# Nanobody replacements against an Actinomycetota acyl-CoA synthetase

The target is an acyl-CoA synthetase from Actinomycetota.

Target sequence: MHPGRHGGGSHQPGHPPLLRGDRAAARRGIGRALPGVEVRLAEDGEVLVRGGNVSPGYFRDPERTAETIDPDGWLQTGDIGTLDEDGYLTIIDRKKELLITAGGKNVSPANLEGLLKQHPLIGQACVVGDRRPYVAALIVLDAEVAPTWAQHNGLRFSSLADFSREPRVHAEIQQAVDDVNQRVSQVERVKRFVILPDEWTLDGEELTPTLKLKRRVIYQKYGEEIDRLYAPAGG

Starting nanobody, numbered sequentially rather than by an antibody scheme: QLQLVESGGGLVQAGGSMRLSCAASRNIIMYELGWHRQAPGKQRELVAKIKSDFPVYADSVKGRFTISRDNTKNTVYLQMNSLKVEDTAVYYCAARSLVTNEEYWGQGTQVTVSS

This is the structural model for those sequences.
């Protein structure tokens, strides 16, 4: 089970997570702040809370990371959210789960990865680009789909590694990327990608037991491939 | 939070056909959908799965079963033809979020194939 909920509120660091019964709660939103608690957004969208009884240990998810209180008394929650005109707070994502491009824009890699994985051939995608000039992707083909897809398209399949180098597969993945790029904002567009020859399985190092990407492991293992995605023309 | 409800199970003679349905409580476009089954005393096994319009089948059902989805009705189907006694099992609808990788399961529906 994967937690995706966040919270804030008065005495709020020591207060139980806020619960909502409306449709905003189904979007992982939380309600209005309690009296005596202030909520605002930092420039990057991080949810900040302040109140007389705020403590660093108050969270609706105890696995949340560093809590810091800035010099003006604001608790940095580690969540990115939106705040509407009526004071309703909606949590979008955890700050540590977002990329910040060189242009300072937030990008959700999980959303892009999900859109890319809609294509049958894409088994896994790892979106990269933190502090880089654009977003790029590592693509891992689906080992269960690839043989059948090859058959349906008149291609030979001998191994995933060989198939990852097939020009028609590259063209197919390029079309998938182009389709995603039409549906996202300019800063979220995947400018380059590479199809890796590997398979990522639960027995490997790239996935947690719950199938989440181990991004630090992936960045370290594929550092050269990632760097080539940002190399000047001619590379 | 995604809820899945199976229907269409029951008793059928060997050689017969049956169609299972699975209704989802919200839009399914960002999910991989599938059917699993569990026969008495056996482990749960994949029967079929579908991502977008591309199905994958277990060898034991290939050519006899067809998975499909209707995104406008938030429903996934399993058409089962040429049923065999060994197809007798509880059939479960399953979904995996492409964004979060969270998995969701229905309550199951019994399919019994009599000889």
């Amino acid at each position: 089970m994967h937690p995706g909920r966040h919270g804030g509120g008065s005495h709020q660091p020591g207060h139980p997570p806020l619960l909502r019964g409306d449709r905003a709660a189904a979007r992982r939103g939380i309600g209005r702040a309690l009296p005596g608690v202030e909520v605002r957004l930092a420039e990057d969208g991080e949810v900040l809370v302040r109140g007389g009884n705020v403590s660093p240990g108050y969270f609706r998810d105890p696995e949340r990371t560093a809590e810091t209180i800035d010099p003006d008394g604001w608790l940095q929650t580690g969540d990115i959210g939106t705040l509407d005109e009526d004071g309703y707070l909606t949590i979008i994502d955890r700050k540590k789960e977002l990329l910040i491009t060189a242009g300072g824009k937030n990008v959700s890699p999980a959303n892009l990865e999900g859109l890319l994985k809609q294509h049958p051939l894409i088994g896994q995608a790892c979106v990269v680009g933190d502090r880089r000039p654009y977003v790029a992707a590592l693509i891992v083909l689906d080992a269960e789909v690839a043989p059948t897809w090859a058959q349906h398209n008149g291609l030979r399949f001998s191994s995933l590694a060989d198939f990852s180098r097939e020009p028609r597969v590259h063209a197919e993945i390029q079309q998938a990327v182009d389709d995603v790029n039409q549906r996202v904002s300019q800063v979220e567009r995947v400018k380059r990608f590479v199809i890796l020859p590997d398979e990522w399985t639960l027995d490997g190092e790239e996935l947690t037991p719950t199938l989440k990407l181990k991004r630090r492991v992936i960045y370290q293992k594929y550092g050269e491939e990632i760097d080539r995605l940002y190399a000047p023309a001619g590379g | 939070q995604l809820q899945l409800v199976e229907s269409g199970g029951g008793l059928v003679q060997a050689g017969g056909s049956m169609r299972l349905s699975c209704a989802a409580s919200r839009n399914i476009i960002m999910y991989e959908l599938g059917w699993h089954r569990q026969a008495p005393g056996k482990q749960r096994e994949l029967v079929a799965k579908i991502k977008s319009d591309f199905p994958v089948y277990a060898d034991s059902v290939k050519g006899r079963f067809t998975i499909s989805r209707d995104n406008t009705k938030n429903t996934v189907y399993l058409q089962m033809n040429s049923l065999k006694v060994e197809d007798t099992a509880v059939y479960y609808c399953a979904a995996r979020s492409l964004v979060t990788n969270e998995e969701y399961w229905g309550q199951g529906t019994q399919v019994t194939v009599s000889s």

Every structure and binding effect here is computed, not measured.

## Round 1: L98V

The binder's L98, in CDR3, becomes valine. The leucine rests against target G114, K117 and Q118, and its backbone hydrogen-bonds to K117.

Predicted binding is far weaker, so the starting design remains the incumbent. The variant has no reliable pose. Valine is shorter and branches next to the backbone, so it probably cannot lie along this target helix as leucine does.

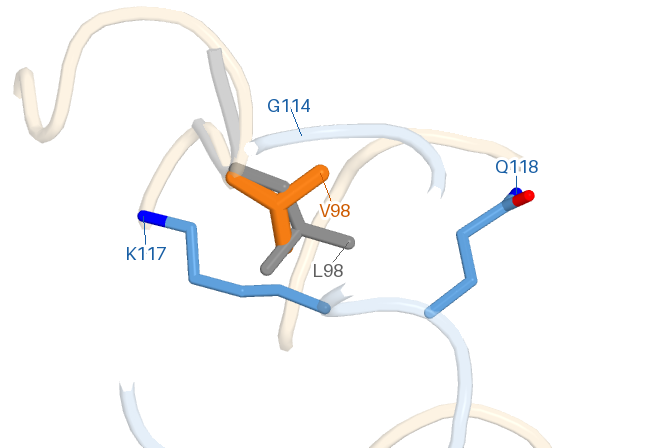
L98V beside target G114, K117 and Q118, with the old side chain in gray, the new one in orange and target residues in blue. Each close-up shows one of several predicted models, with close polar atoms joined by dashes; a bond that most other predictions lack is treated as absent in the text.

## Round 2: M30T

Threonine replaces M30 in CDR1, which lies against target G114, L115 and Q118.

The variant underperforms badly in silico and is dropped. It cannot be placed on the target with confidence. Methionine's long, flexible side chain can mold itself to a helix surface, and a short, polar threonine likely leaves that patch uncovered.

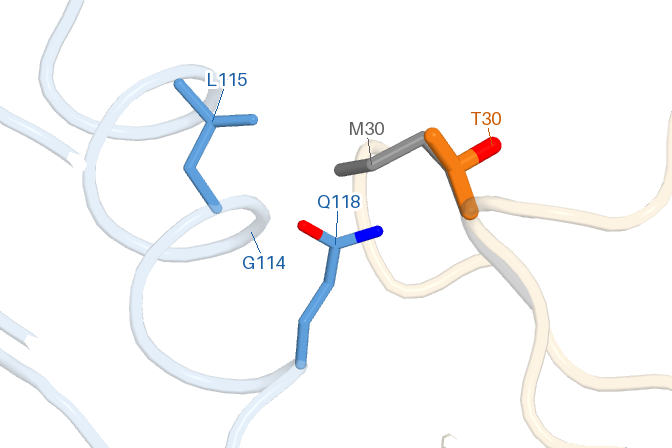
M30T with target G114, L115 and Q118.

## Round 3: E102H

E102 in CDR3, which makes no consistent contact with the target, becomes histidine.

The predicted effect is strongly negative, and the incumbent stays. No dependable pose emerges, and the contacts do not explain the loss.

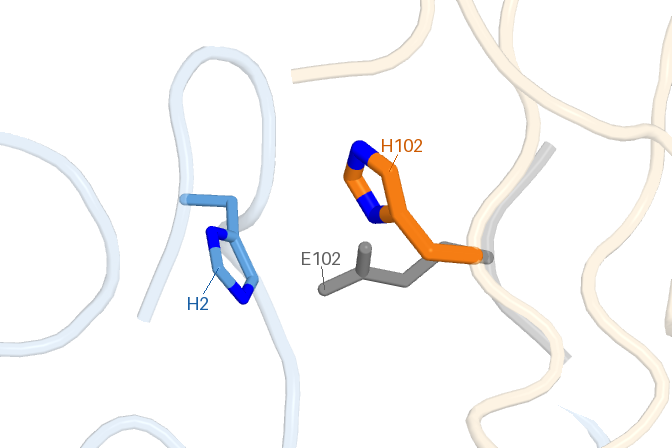
E102H with the target's histidine H2.

## Round 4: I29G

Glycine takes the place of I29 in CDR1, whose contact is a hydrogen bond from its backbone to target Q118.

This variant outperforms the incumbent in silico, and I29G is carried forward. The backbone bond survives and the pose shifts. Since that bond needs no side chain, shedding a bulky hydrophobic group may let the loop settle more comfortably at little cost.

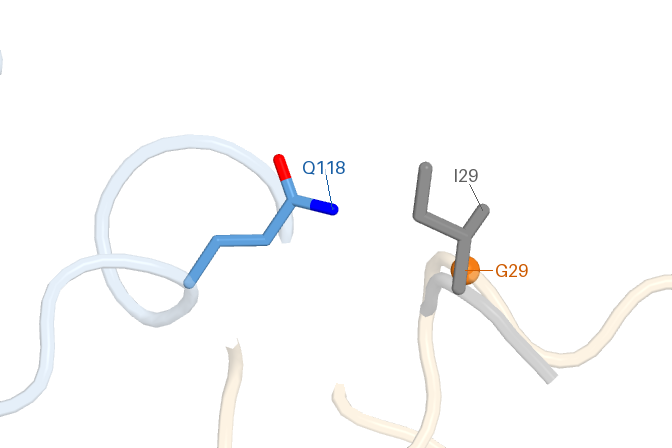
I29G with target Q118.

## Round 5: N101W

N101 in CDR3 becomes tryptophan. The asparagine sits against target L211 and hydrogen-bonds to its backbone.

Predicted binding is much weaker, so N101 stays. The modelled complex is too uncertain to read contacts from. Tryptophan is probably too large for this spot and unable to reproduce the small amide's hydrogen bond geometry.

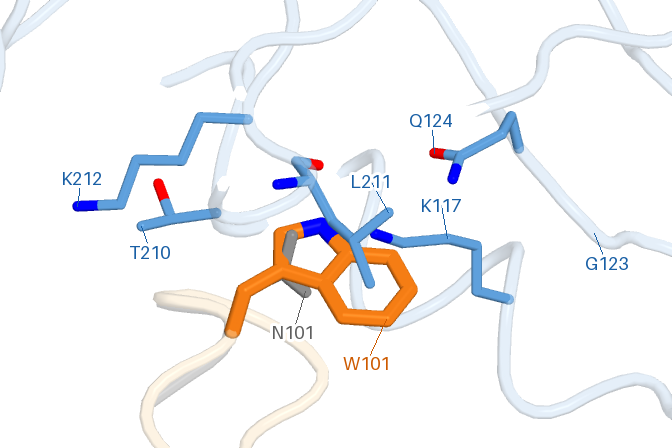
N101W among target K117, G123, Q124, T210, L211 and K212.

## Round 6: V56G

This replacement puts glycine at CDR2 position 56, where valine makes a hydrophobic contact with target V145.

The incumbent holds, as the variant underperforms by a wide margin in silico. There is no trustworthy pose. Removing the side chain presumably gives up the contact with V145 and may also loosen the local backbone.

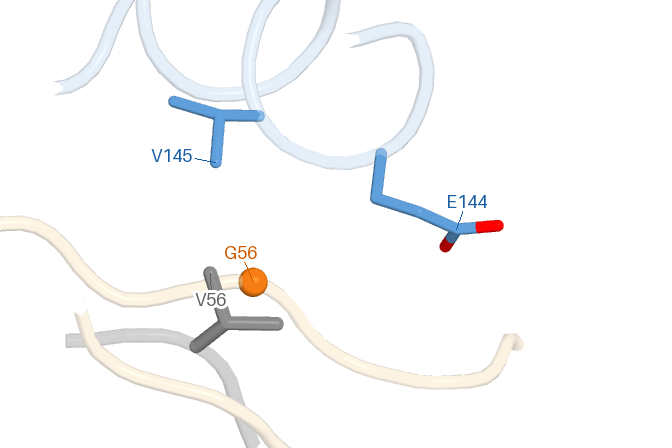
V56G with target E144 and V145.

## Round 7: G29N

The binder's G29, whose backbone hydrogen-bonds to target Q118, becomes asparagine.

Predicted binding is about the same, and glycine is retained. N29 makes the same backbone bond in a shifted pose. The position seems to accept a modest polar side chain without gaining anything from it.

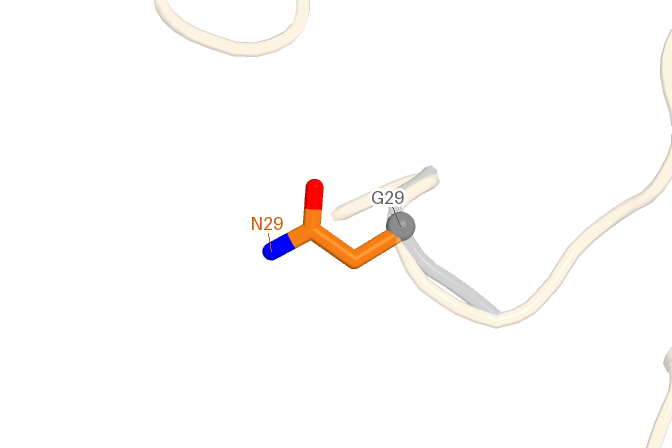
G29N in CDR1, with no target residue near enough to draw.

## Round 8: T100V

Valine replaces T100 in CDR3, a residue that only grazes target K212.

The predicted effect is large and negative, so threonine stays. The variant finds no convincing pose, and so faint a contact does not explain why. The two side chains are nearly the same shape, which suggests that the hydroxyl matters, perhaps to the loop's own conformation.

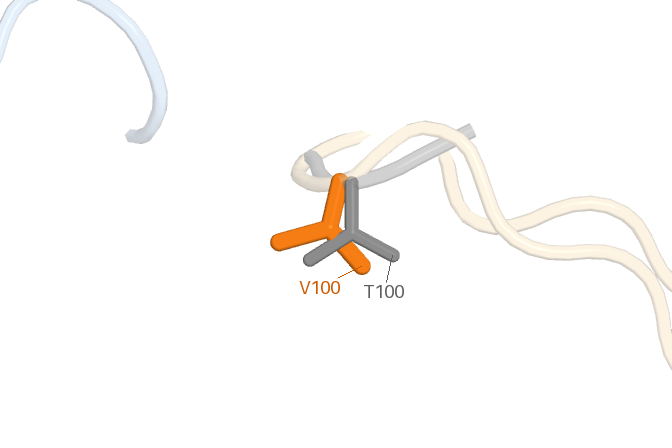
T100V in CDR3, with no target residue within drawing range.

## Round 9: V99P

V99 in CDR3, which leans on target A110, becomes proline.

Predicted binding is stronger, and V99P joins I29G in the incumbent. The pose shifts, and P99 touches target G114 as well as A110. Those small residues leave room for a ring to approach the helix closely, and proline's restricted backbone may also steady the loop next to the binder's L98.

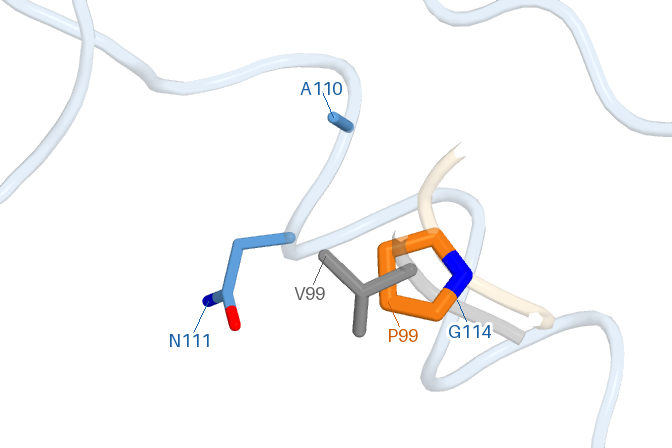
V99P with target A110, N111 and G114.

## Round 10: L98I

Isoleucine replaces the binder's L98, which still covers target G114, K117 and Q118 and bonds to K117 through its backbone.

In silico the variant falls far short of the incumbent and is discarded. Its placement is unreliable. Because isoleucine matches leucine in size and is similarly hydrophobic, the likely problem is shape, with the branch moved next to the backbone.

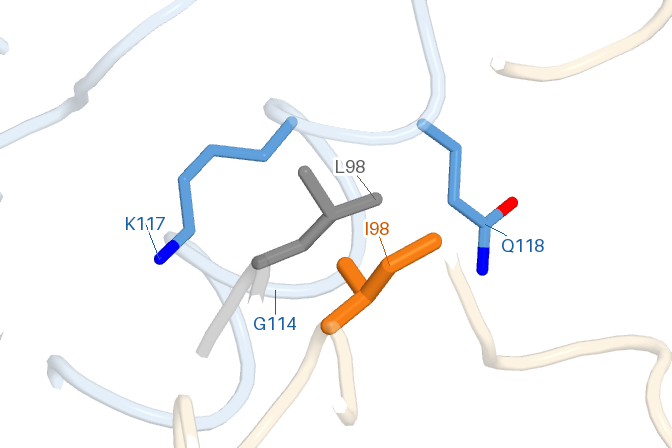
L98I with target G114, K117 and Q118.

## Round 11: G29F

The binder's G29, which in the current incumbent only brushes target Q118, becomes phenylalanine.

The predicted effect is negative, and glycine stays. F29 makes a backbone hydrogen bond to Q118, but its ring gains no packing. As with the original isoleucine, a bulky hydrophobic group with nothing to rest on appears to be a burden.

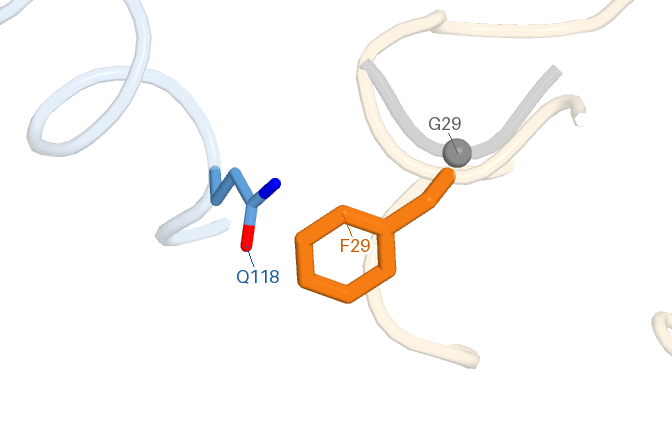
G29F with target Q118.

## Round 12: L98T

Threonine goes in at CDR3 position 98, where leucine contacts target G114, K117 and Q118 and makes its backbone bond to K117.

Predicted binding is far weaker, leaving the incumbent in place. No credible pose results. Threonine, valine and isoleucine all branch at the beta carbon, so their shared outcome suggests that this geometry fits poorly here, whether the side chain is polar or not.

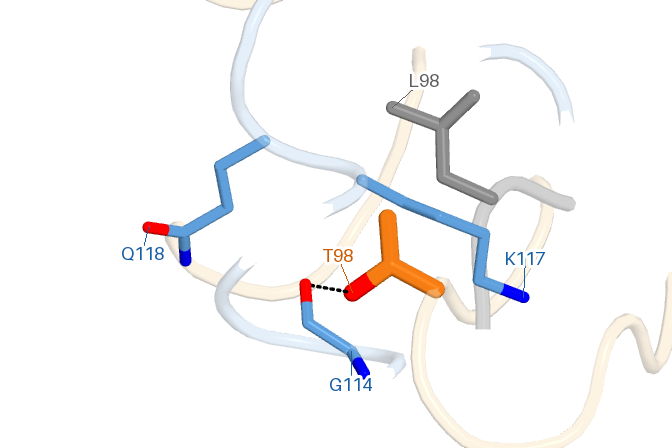
L98T with target G114, K117 and Q118.

## Round 13: P99G

The binder's P99, seated against target A110 and G114, becomes glycine.

The variant underperforms in silico, so proline is kept. G99 only skims target A110, E113 and G114. Lost packing and a floppier loop are both plausible causes, and this replacement cannot separate them.

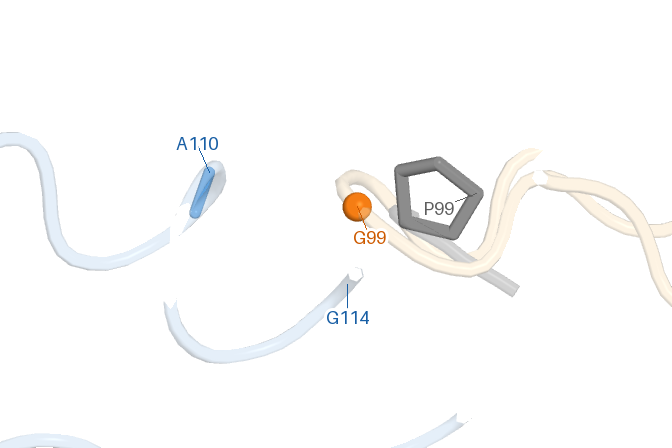
P99G with target A110 and G114.

## Round 14: F54M

Methionine replaces F54 in CDR2, whose ring nestles among target P120, V145, T148, W149 and H152.

The predicted effect is strongly negative, and F54 stays. M54 still reaches P120, V145 and W149 but loses T148 and H152. The pose shifts, and the binder's E103 also loses its contact with target L211. A broad, rigid ring probably fills this largely hydrophobic site better than a thin chain, and may help orient the whole nanobody.

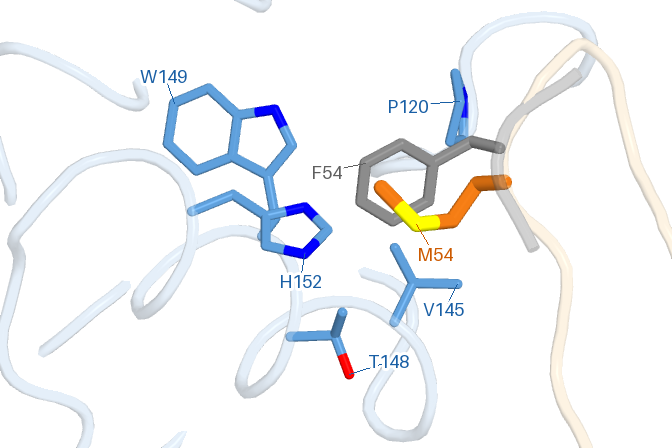
F54M among target P120, V145, T148, W149 and H152.

## Round 15: E102S

E102 in CDR3, now in marginal contact with target K212, becomes serine.

Predicted binding is essentially unchanged, so the incumbent keeps glutamate. S102 hydrogen-bonds to K212, but such a bond may earn little when it competes with water. The negative charge looks dispensable, which suggests that the histidine result reflects something about histidine itself.

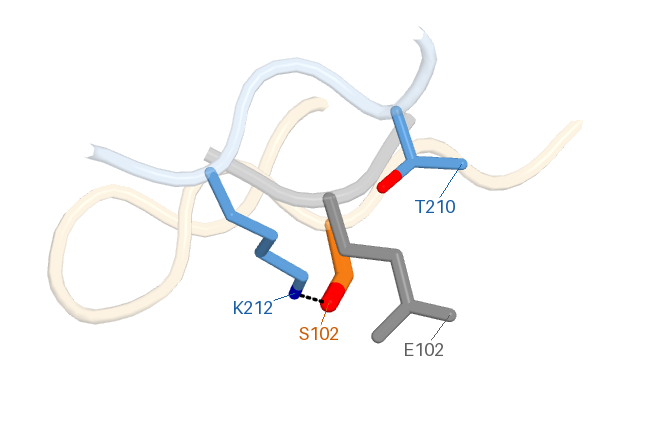
E102S with target T210 and K212.

## Round 16: K51R

K51 in CDR2 becomes arginine. The lysine hydrogen-bonds to the backbone of target K117 and I122 and lies along K117, Q118 and P120.

Predicted binding is weaker, and lysine is retained. R51 keeps those hydrogen bonds, adds one to the backbone of target P120 and forms a salt bridge with target D142, but it no longer packs against K117. The larger guanidinium group may fit less snugly or cost more to bury, so extra polar contacts need not make a better design.

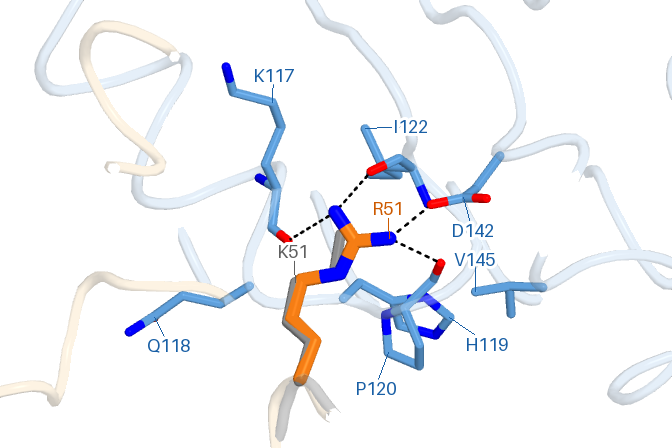
K51R among target K117, Q118, H119, P120, I122, D142 and V145.

## Round 17: E103L

Leucine replaces E103 in CDR3, which rests against target L211.

The variant outperforms the incumbent in silico and takes its place. L103 contacts the same L211 in a shifted pose. The likely gain is a better chemical match, since the target leucine now meets a hydrophobic partner instead of a charged one that prefers water.

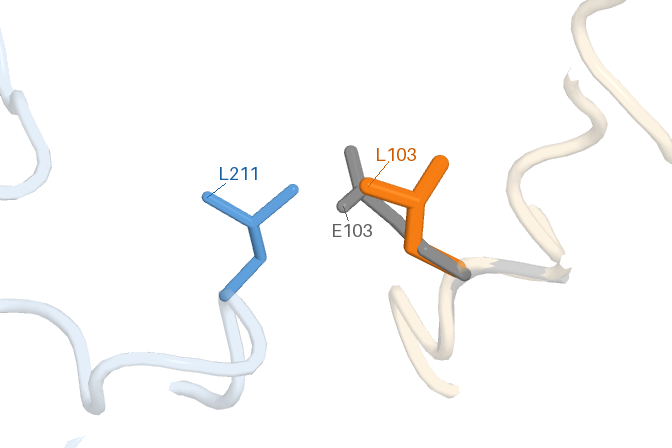
E103L with target L211.

## The design with I29G, V99P and E103L

The best design overall carries these three replacements, and its predicted binding is far stronger than that of the start, with a confidently modelled interface.

Final sequence: QLQLVESGGGLVQAGGSMRLSCAASRNIGMYELGWHRQAPGKQRELVAKIKSDFPVYADSVKGRFTISRDNTKNTVYLQMNSLKVEDTAVYYCAARSLPTNELYWGQGTQVTVSS

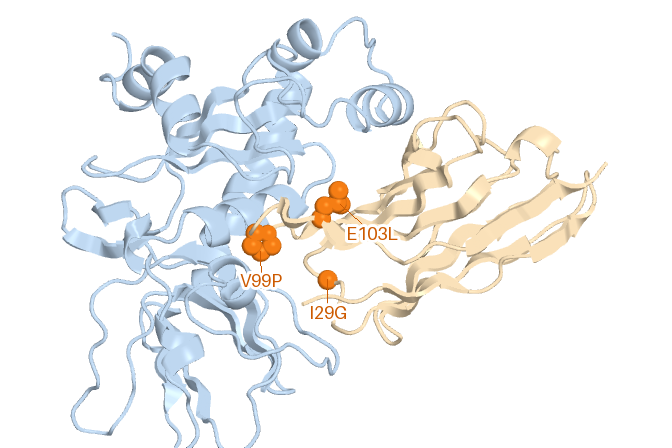
The whole final complex, with the target in pale blue, the binder in pale orange and the replacements I29G, V99P and E103L as orange spheres.

## What this target wants from a binder

The predictions favor close packing along the target helix around G114 to Q118. On the binder, that means leucine at 98 rather than a beta-branched residue, the long methionine at 30 rather than threonine, and proline at 99 over valine or glycine. Nearby position 29 contributes through its backbone, so glycine or asparagine suits it and bulky hydrophobic residues are best avoided.

In CDR2, the predictions favor an aromatic ring at 54 for the site lined by target P120, V145, T148, W149 and H152, with valine at 56 covering V145. Lysine at 51 bonds to the target backbone and is preferred to arginine. The binder's K49 forms salt bridges with target D142 and E144 in the final model, and its S52 bonds to the backbone of Q118, though neither position is varied here.

Around target L211, the favored pairing is a small hydrogen-bonding asparagine at binder position 101, where tryptophan fares poorly, and a hydrophobic leucine at 103. Threonine is worth keeping at 100, where it ends up against target I92, as does P99. Position 102 accepts glutamate or serine but not histidine. Even residues with little visible contact, and replacements that look conservative, can carry a large predicted cost against this target.